# Fitting a minibinder to a Klebsiella chemotaxis protein

A lone phenylalanine stands out on a helical surface otherwise rich in leucine, isoleucine, valine and alanine. It belongs to the target, a methyl-accepting chemotaxis protein from Klebsiella pneumoniae, here paired with a three-helix minibinder of 63 residues. Every structure and binding outcome below is computed from a model, not measured.

Target sequence: GEAVEQGQRVIGLSLTGLHALVGEVQQNAQMIEKLAEESATIGGVLTVIRSIADQTNLLALNAAIEAARAGEAGRGFAVVADEVRSLAQRTAGATAEIQTLIAGLQSAAHQSVQGLQHQGTDAVPPGDG

Starting binder: SLERQFEALERKFSKKGLEEAFEKIKNKLVEVQEAIDEDDDDDAFEFLEEVADDYEEFLELLA

Modelled complex:
């Protein structure tokens, strides 16, 4: 009768709304994953920068040793070489801090995607109709 | 909030911008090494000071 038809209509509207919510959850999860992937490329560049900073540190150390062997003529060079070494070490430290930040954001993103996927599947009622 | 944090990160650190800063330093290190190999102390000193300047600029980008 009328009560059954009205109940079926409400159930249908509710299922449509649930399907829309599941779709929105899936889109949010995909967006978060894309942002995490884009941030990973920044992390990759920072890894290369840390490698160059380490190479700079070694070059500056070698330059300081050669300047010390040159004696008086090498003193100004040694001072600047020590400054470059210090800056390279600070750069490596700063990039490591940013890489830790990125890793934390990626971990949070994976946990959020995992939670959104569970919410999306849990929001769809069982198919027992 | 995660989207905001990722967007802030990407706005501050573009891959292209980081690669340009890194390449600048890498090229200057080559110039320092070449000047050292040629016993051009004046150029080696000048280029090494430029490396220091480039690292300071890069540290500001990272802050």
């Amino acid at each position: 009768g009328e009560a059954v038809e009205q109940g079926q209509r409400v159930i249908g509207l509710s299922l449509t709304g649930l399907h829309a919510l599941v779709g929105e959850v899936q889109q949010n999860a995909q967006m978060i994953e894309k942002l995490a992937e884009e941030s990973a490329t920044i992390g990759g560049v920072l890894t290369v920068i840390r490698s160059i900073a380490d190479q700079t540190n070694l070059l500056a150390l070698n330059a300081a040793i050669e300047a010390a062997r040159a004696g008086e003529a090498g003193r100004g060079f040694a001072v600047v070489a020590d400054e470059v070494r210090s800056l390279a070490q600070r750069t490596a430290g700063a990039t490591a801090e940013i890489q830790t930040l990125i890793a934390g954001l990626q971990s949070a993103a994976h946990q959020s995607v995992q939670g959104l996927q569970h919410q999306g599947t849990d929001a769809v009622p069982p198919g027992d109709g | 909030s995660l989207e905001r944090q990722f967007e802030a990160l990407e706005r501050k650190f573009s891959k292209k911008g980081l690669e340009e800063a890194f390449e600048k330093i890498k090229n200057k290190l080559v110039e320092v090494q070449e000047a050292i190999d040629e016993d051009d102390d004046d150029d080696a000193f000048e280029f090494l000071e430029e490396v220091a300047d480039d690292y300071e600029e890069f540290l500001e980008l990272l802050a």

Each mutant is built on, and compared with, the working design, meaning the best binder so far.

## 1. F45W and E49Y

In the binder's third helix, Phe45 rests against target Gly76, Phe77 and Val80, while Glu49 touches Val80. Is it true that F45W with E49Y would cost some binding?

True, the model predicts a loss. Both larger side chains meet only the same target residues, so their bulk appears to buy nothing.

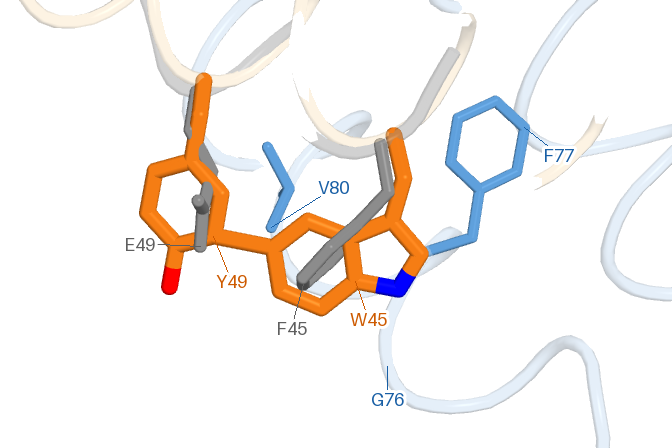
F45W and E49Y beside target Gly76, Phe77 and Val80, with old side chains gray, new ones orange and target residues blue. Here and below, any dashes link polar atoms that lie close in one sampled model; the text counts only contacts that most of the models share.

## 2. F45W

Would you expect F45W alone, replacing the ring that lies on target Gly76, Phe77 and Val80, to destabilise the complex?

Yes, the predicted complex is less stable. Tryptophan keeps those partners, and binder Leu18 picks up target Leu46. The contacts do not explain the drop, but it happens without E49Y.

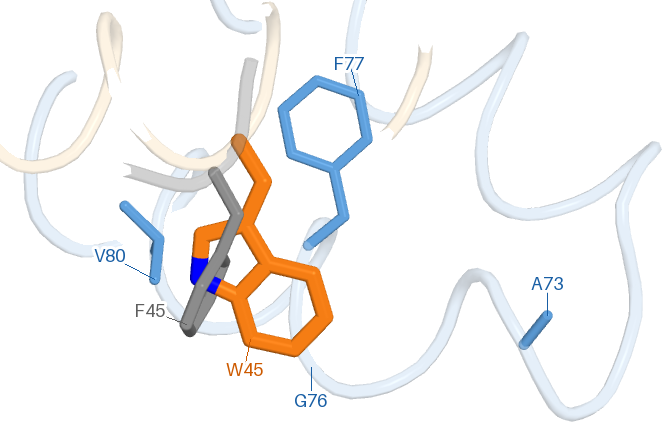
F45W near target Gly76, Phe77 and Val80.

## 3. I36M

Ile36, in the binder's second helix, has no consistent contact with the target. Which way does I36M shift affinity?

Upward, by prediction. Methionine reaches target Leu59, Asn62 and Ala63, probably because its long, flexible chain spans a gap that branched isoleucine cannot. I36M joins the working design.

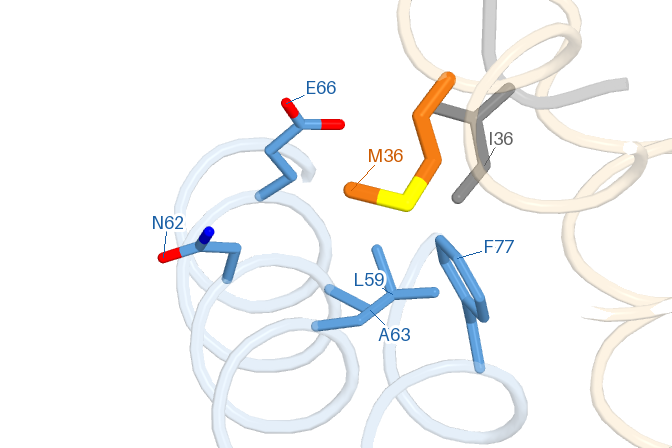
I36M with target Leu59, Asn62, Ala63, Glu66 and Phe77.

## 4. L29I and L48A

Binder Leu29 touches target Thr56, and binder Leu48 nestles among target Phe77, Val80, Ala81 and Val84. True or false: would L29I with L48A sacrifice binding?

True, and the predicted loss is large. Ile29 adds target Leu59, but Ala48 only grazes its neighbours. An emptied hydrophobic patch is the likely cause, though the mutations are not separated here.

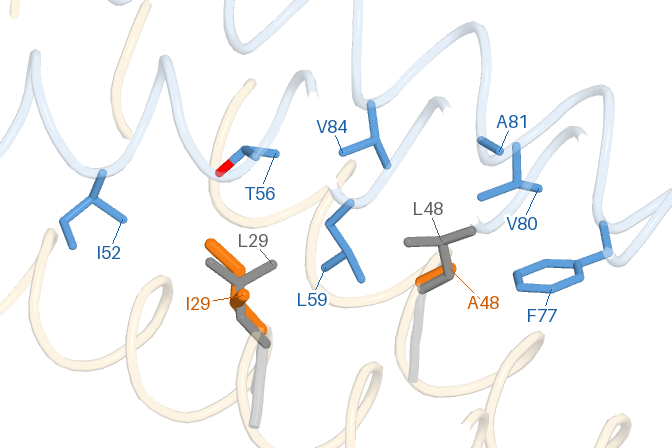
L48A and L29I with target Thr56, Leu59, Phe77, Val80 and Val84.

## 5. F6Y and E56I

Phe6, in the binder's first helix, contacts target Leu35, Ala36, Ser39, Leu105 and Ala109. Binder Glu56 touches target Leu87, near the like-charged Glu83. Should F6Y with E56I unsettle the complex?

Yes, modelled stability falls. Tyr6 hydrogen-bonds to the backbone of target Leu105 but loses Ala109, while Ile56 keeps Leu87 without the repulsion. The hydroxyl may disturb a snug fit, but either mutation could be responsible.

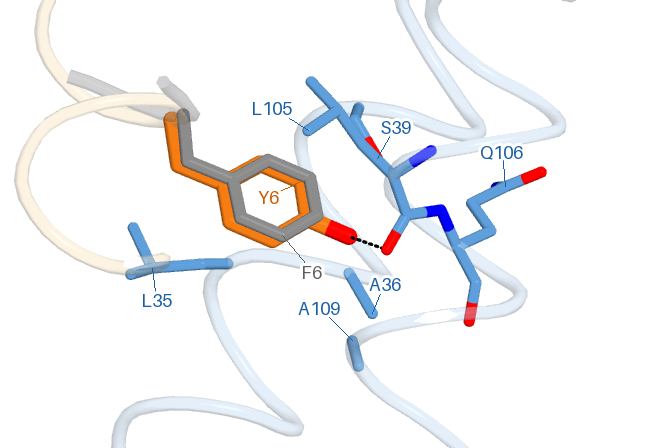
F6Y among target Leu35, Ala36, Ser39, Leu105 and Ala109.

## 6. L18F

Leu18, in the binder's second helix, only brushes target Ile42, Val45, Leu46 and Ile49. In which direction does L18F move affinity?

Computed affinity drops. The ring settles against Val45, Leu46 and Ile49, yet binder Val51 loses target Val84. Perhaps the added bulk nudges the helices out of place.

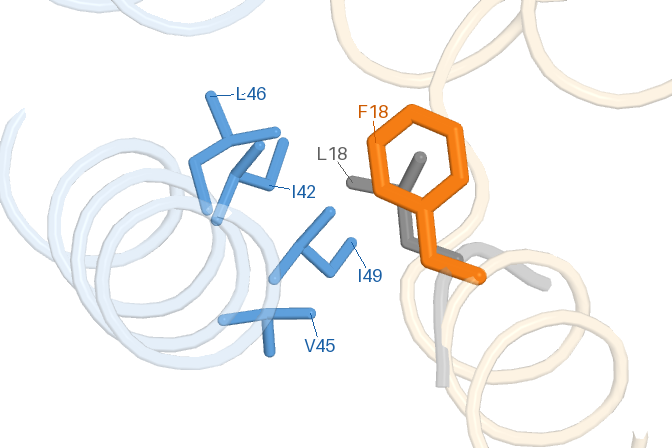
L18F facing target Ile42, Val45, Leu46 and Ile49.

## 7. F6L and F58Y

Binder Phe6 spans the target patch around Leu35 and Leu105, and binder Phe58 lies on target Ile49 and Thr91. Is it true that F6L with F58Y would give up binding?

True, predicted binding is far weaker. Leu6 loses target Ser39 and Ala109, while Tyr58 keeps its partners and hydrogen-bonds to target Thr95. Lost packing or the cost of burying a hydroxyl could each contribute.

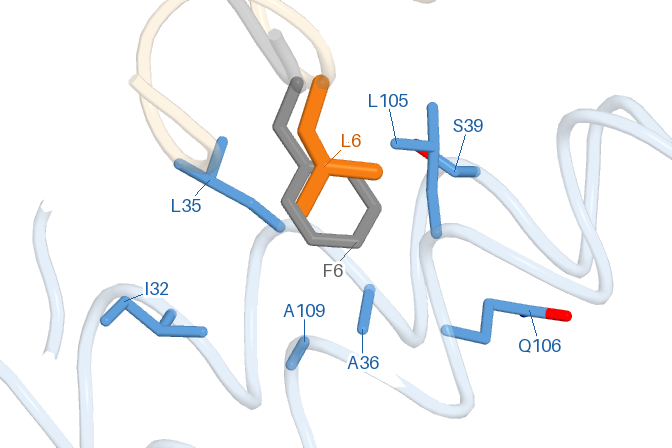
F6L with target Leu35, Ala36, Ser39, Leu105 and Ala109.

## 8. L48I

Binder Leu48 fits against target Phe77, Val80, Ala81 and Val84. Would you expect its isomer, in L48I, to destabilise the complex?

Yes, according to the model. Isoleucine loses Val84, and binder Met36 trades target Leu59 and Asn62 for Phe77. As with alanine, the position seems to miss leucine's reach, which comes from branching farther from the backbone.

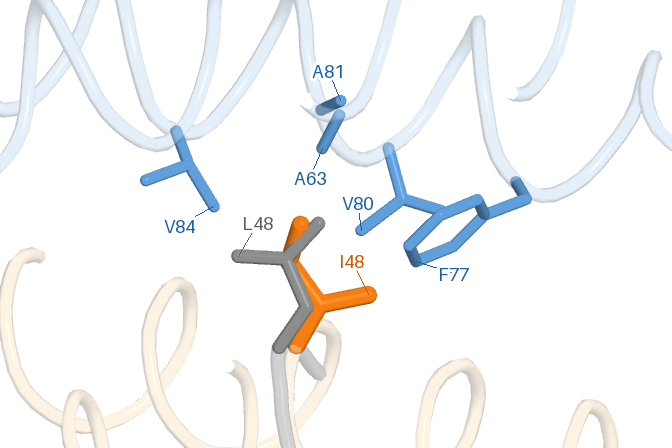
L48I beside target Phe77, Val80, Ala81 and Val84.

## 9. E10Y and F45E

Binder Glu10 sits near the like-charged target Glu38, and binder Phe45 covers target Gly76, Phe77 and Val80. Where do E10Y and F45E together send affinity?

Predicted affinity rises. Tyr10 lies against target Leu35, Glu38, Ser39 and Ile42, hydrogen-bonding to the backbone of Leu35 and Ser39. Glu45 lets go of Val80, while binder Asp41 gains target Phe77. Replacing repulsion with packing at position 10 plausibly drives the gain, though neither mutation is tested alone. Both join the working design.

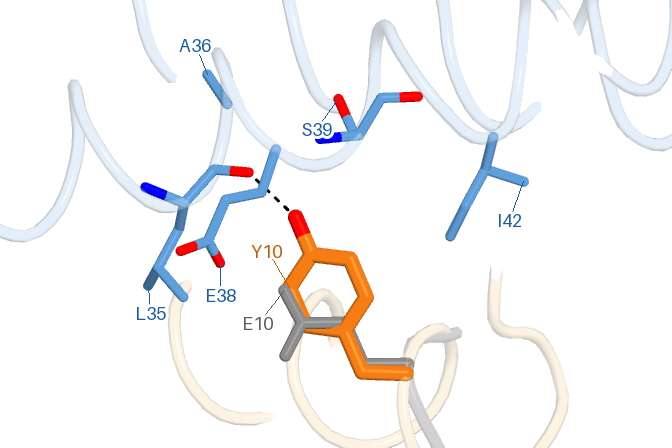
E10Y with target Leu35, Glu38, Ser39 and Ile42.

## 10. E3K and F58R

Binder Glu3 skims target Ile32 and Leu35, while binder Phe58 presses on target Ile49 and Thr91. True or false: would E3K with F58R cost binding?

True, the predicted loss is severe. The model cannot place this mutant reliably, so its contacts are unknown. Putting arginine's charge on a largely nonpolar patch is a plausible but unproven cause.

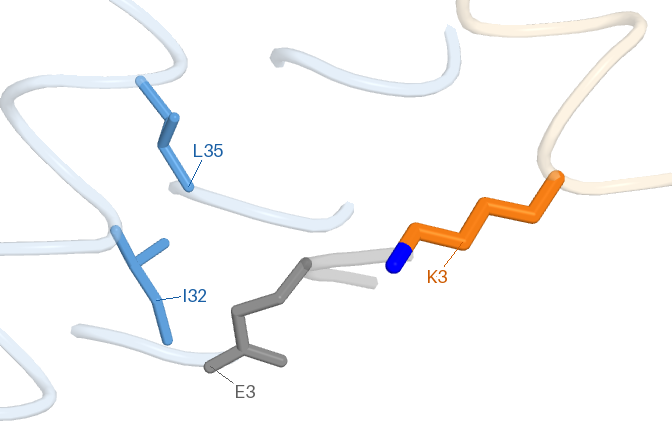
E3K near target Ile32 and Leu35, with the mutant laid onto the earlier design's pose.

## 11. F13L and L29K

Phe13, in a binder loop, touches target Ile42 and Ile98, and binder Leu29 meets target Thr56 and Leu59. Should F13L with L29K make the complex less stable?

Yes, computed stability declines. Leu13 loses Ile42. Lys29 keeps its partners, adds target Ile52 and hydrogen-bonds to target Gln55. Those gains may not repay the lost ring or a charge beside nonpolar residues.

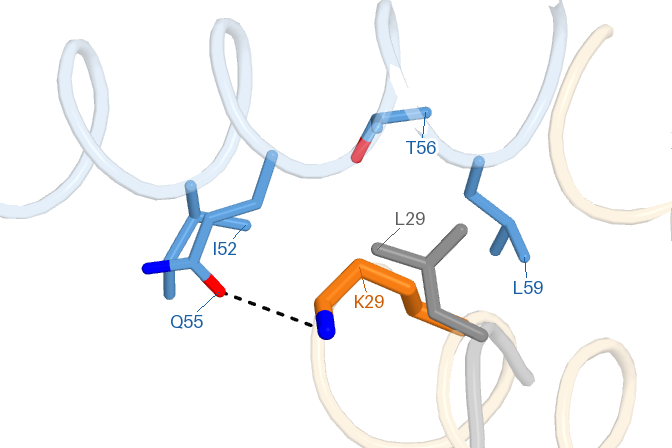
L29K along target Ile52, Gln55, Thr56 and Leu59.

## 12. L2N and E56R

Binder Leu2 rests on target Ala108 and Ala109, and binder Glu56 touches target Leu87 near Glu83. Which way do L2N and E56R push affinity?

Neither way, as predicted affinity is about the same. Arg56 forms a salt bridge with Glu83, while Asn2 holds no lasting contact and binder Phe6 shifts toward target Glu38 and Ile42. The effects could cancel or both be small. The working design stays.

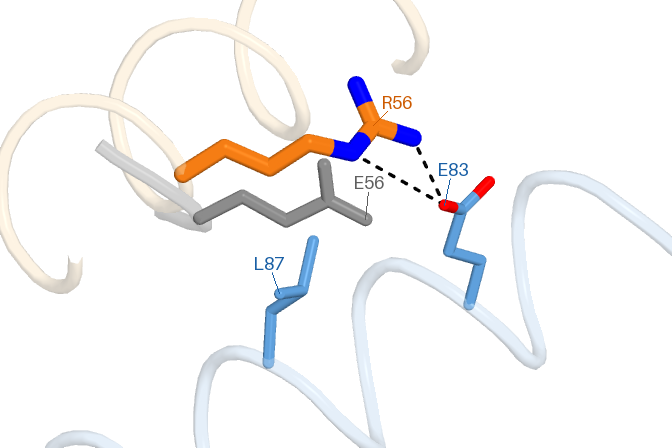
E56R beside target Glu83 and Leu87.

## 13. N27A

Asn27, in the binder's second helix, makes no regular contact with the target. Is it true that N27A would forfeit binding?

False, modelled binding holds about level. Alanine makes no steady contact either, so the position probably matters little to the interface. The mutation is not kept.

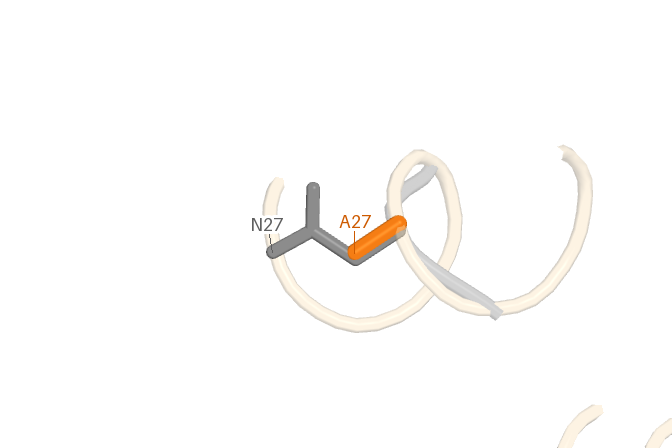
N27A, with no target residue close enough to draw.

## 14. Y55V

Tyr55, in the binder's third helix, hydrogen-bonds to target Thr56 and lies against it, Leu87, Ala88 and Thr91. Would you expect Y55V to destabilise the complex?

Yes, the prediction is a less stable complex. Valine retains only Leu87. It is apparently too short to bridge the target's helices, and it has no hydroxyl to offer Thr56.

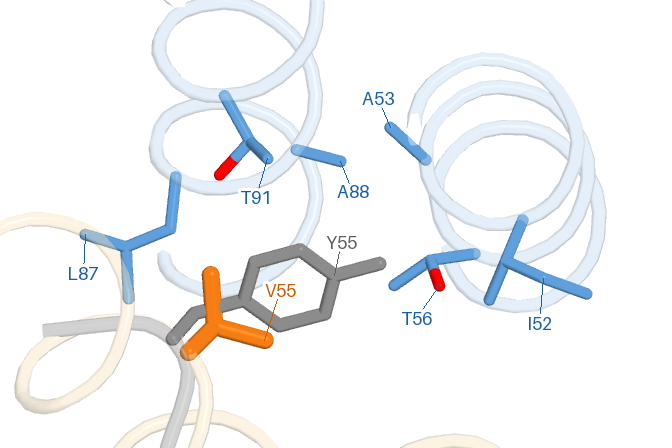
Y55V with target Thr56, Leu87, Ala88 and Thr91.

## 15. K15R

Lys15, early in the binder's second helix, leans on target Val45. In which direction does K15R take affinity?

Neither, for computed affinity hardly moves. Arginine also touches Val45, presumably because both side chains offer a similar hydrocarbon stem. Lysine stays.

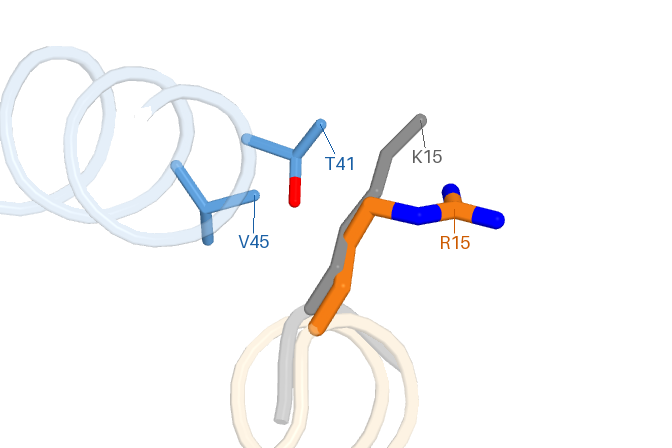
K15R near target Thr41 and Val45.

## 16. E56R

Binder Glu56 still contacts target Leu87 close to the negative Glu83. True or false: would E56R alone cost binding?

False, predicted binding is essentially retained. Arginine keeps Leu87 and pairs with Glu83, but brings no clear gain, perhaps because water screens these charges. Glutamate stays.

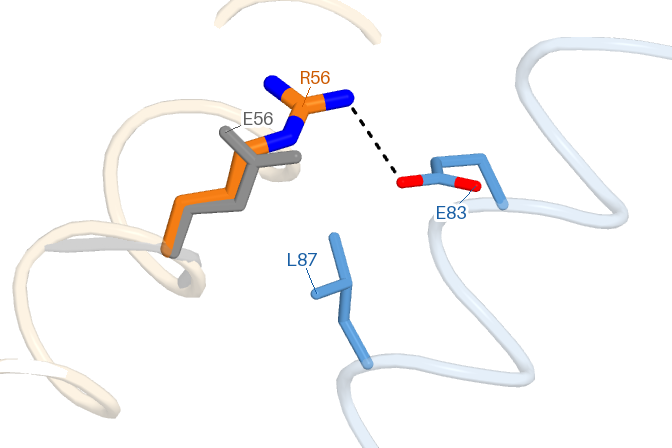
E56R with target Glu83 and Leu87.

## 17. F6Y and F22L

Binder Phe6 contacts target Leu35, Ala36, Ser39, Leu105 and Ala109, while binder Phe22 covers target Ile49 and Ile52. Should F6Y with F22L loosen the complex?

Yes, modelled stability drops. Leu22 keeps both partners. Tyr6 hydrogen-bonds to the backbone of target Gln106 but loses both alanines, and binder Tyr10 loses its backbone hydrogen bonds. The neighbouring tyrosines may interfere, although F22L could share the blame.

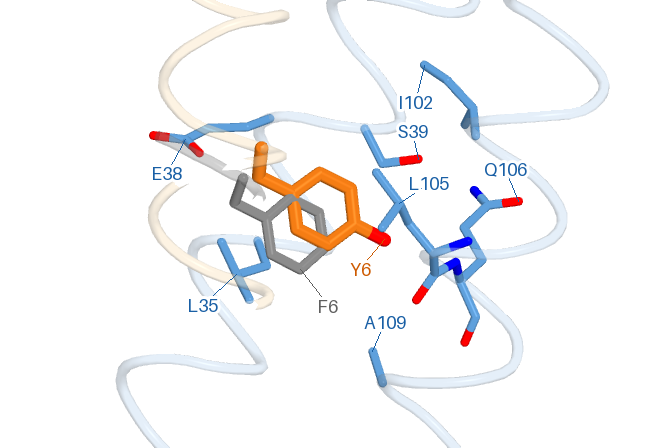
F6Y among target Leu35, Ser39, Leu105, Gln106 and Ala109.

## What does this target want from a binder?

The best design comes from mutant 9. It carries E10Y, I36M and F45E, and is predicted to bind far better than the start, with a confidently modelled interface.

Final binder: SLERQFEALYRKFSKKGLEEAFEKIKNKLVEVQEAMDEDDDDDAEEFLEEVADDYEEFLELLA

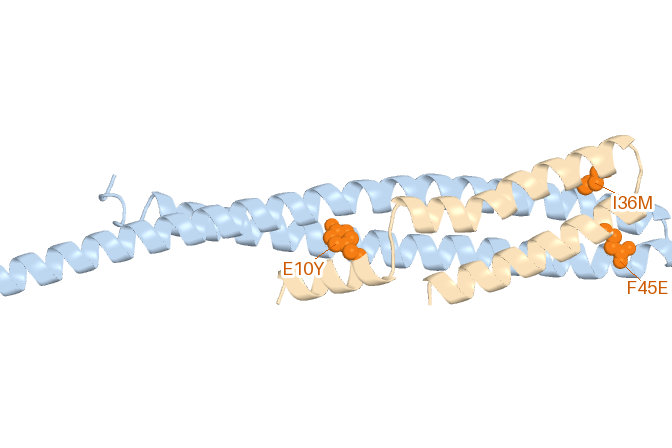
The whole final complex, target pale blue and binder pale orange, with side chains that differ from the start as orange spheres.

The predictions favor a long, mostly hydrophobic face with closely matched side chains. The clearest binder preferences are flexible methionine at 36 for target Leu59, Asn62 and Ala63, leucine at 48 for the patch from target Phe77 to Val84, and tyrosine at 55 to reach and hydrogen-bond to target Thr56.

Paired mutations give less certain support for binder Tyr10 against target Leu35 and Ser39, for Leu29, and for phenylalanines at 6, 13, 22 and 58 on the target's nonpolar patches. Binder position 45 accepts glutamate alongside Tyr10, while the swaps tried at 15 and 27 and arginine at 56 make little predicted difference.

The predictions argue against extra bulk at binder positions 18 and 45, shrinking or reshaping Leu48, shrinking Tyr55 and, more tentatively, placing charge at 58. A new hydrogen bond or salt bridge alone is no assurance of stronger predicted binding.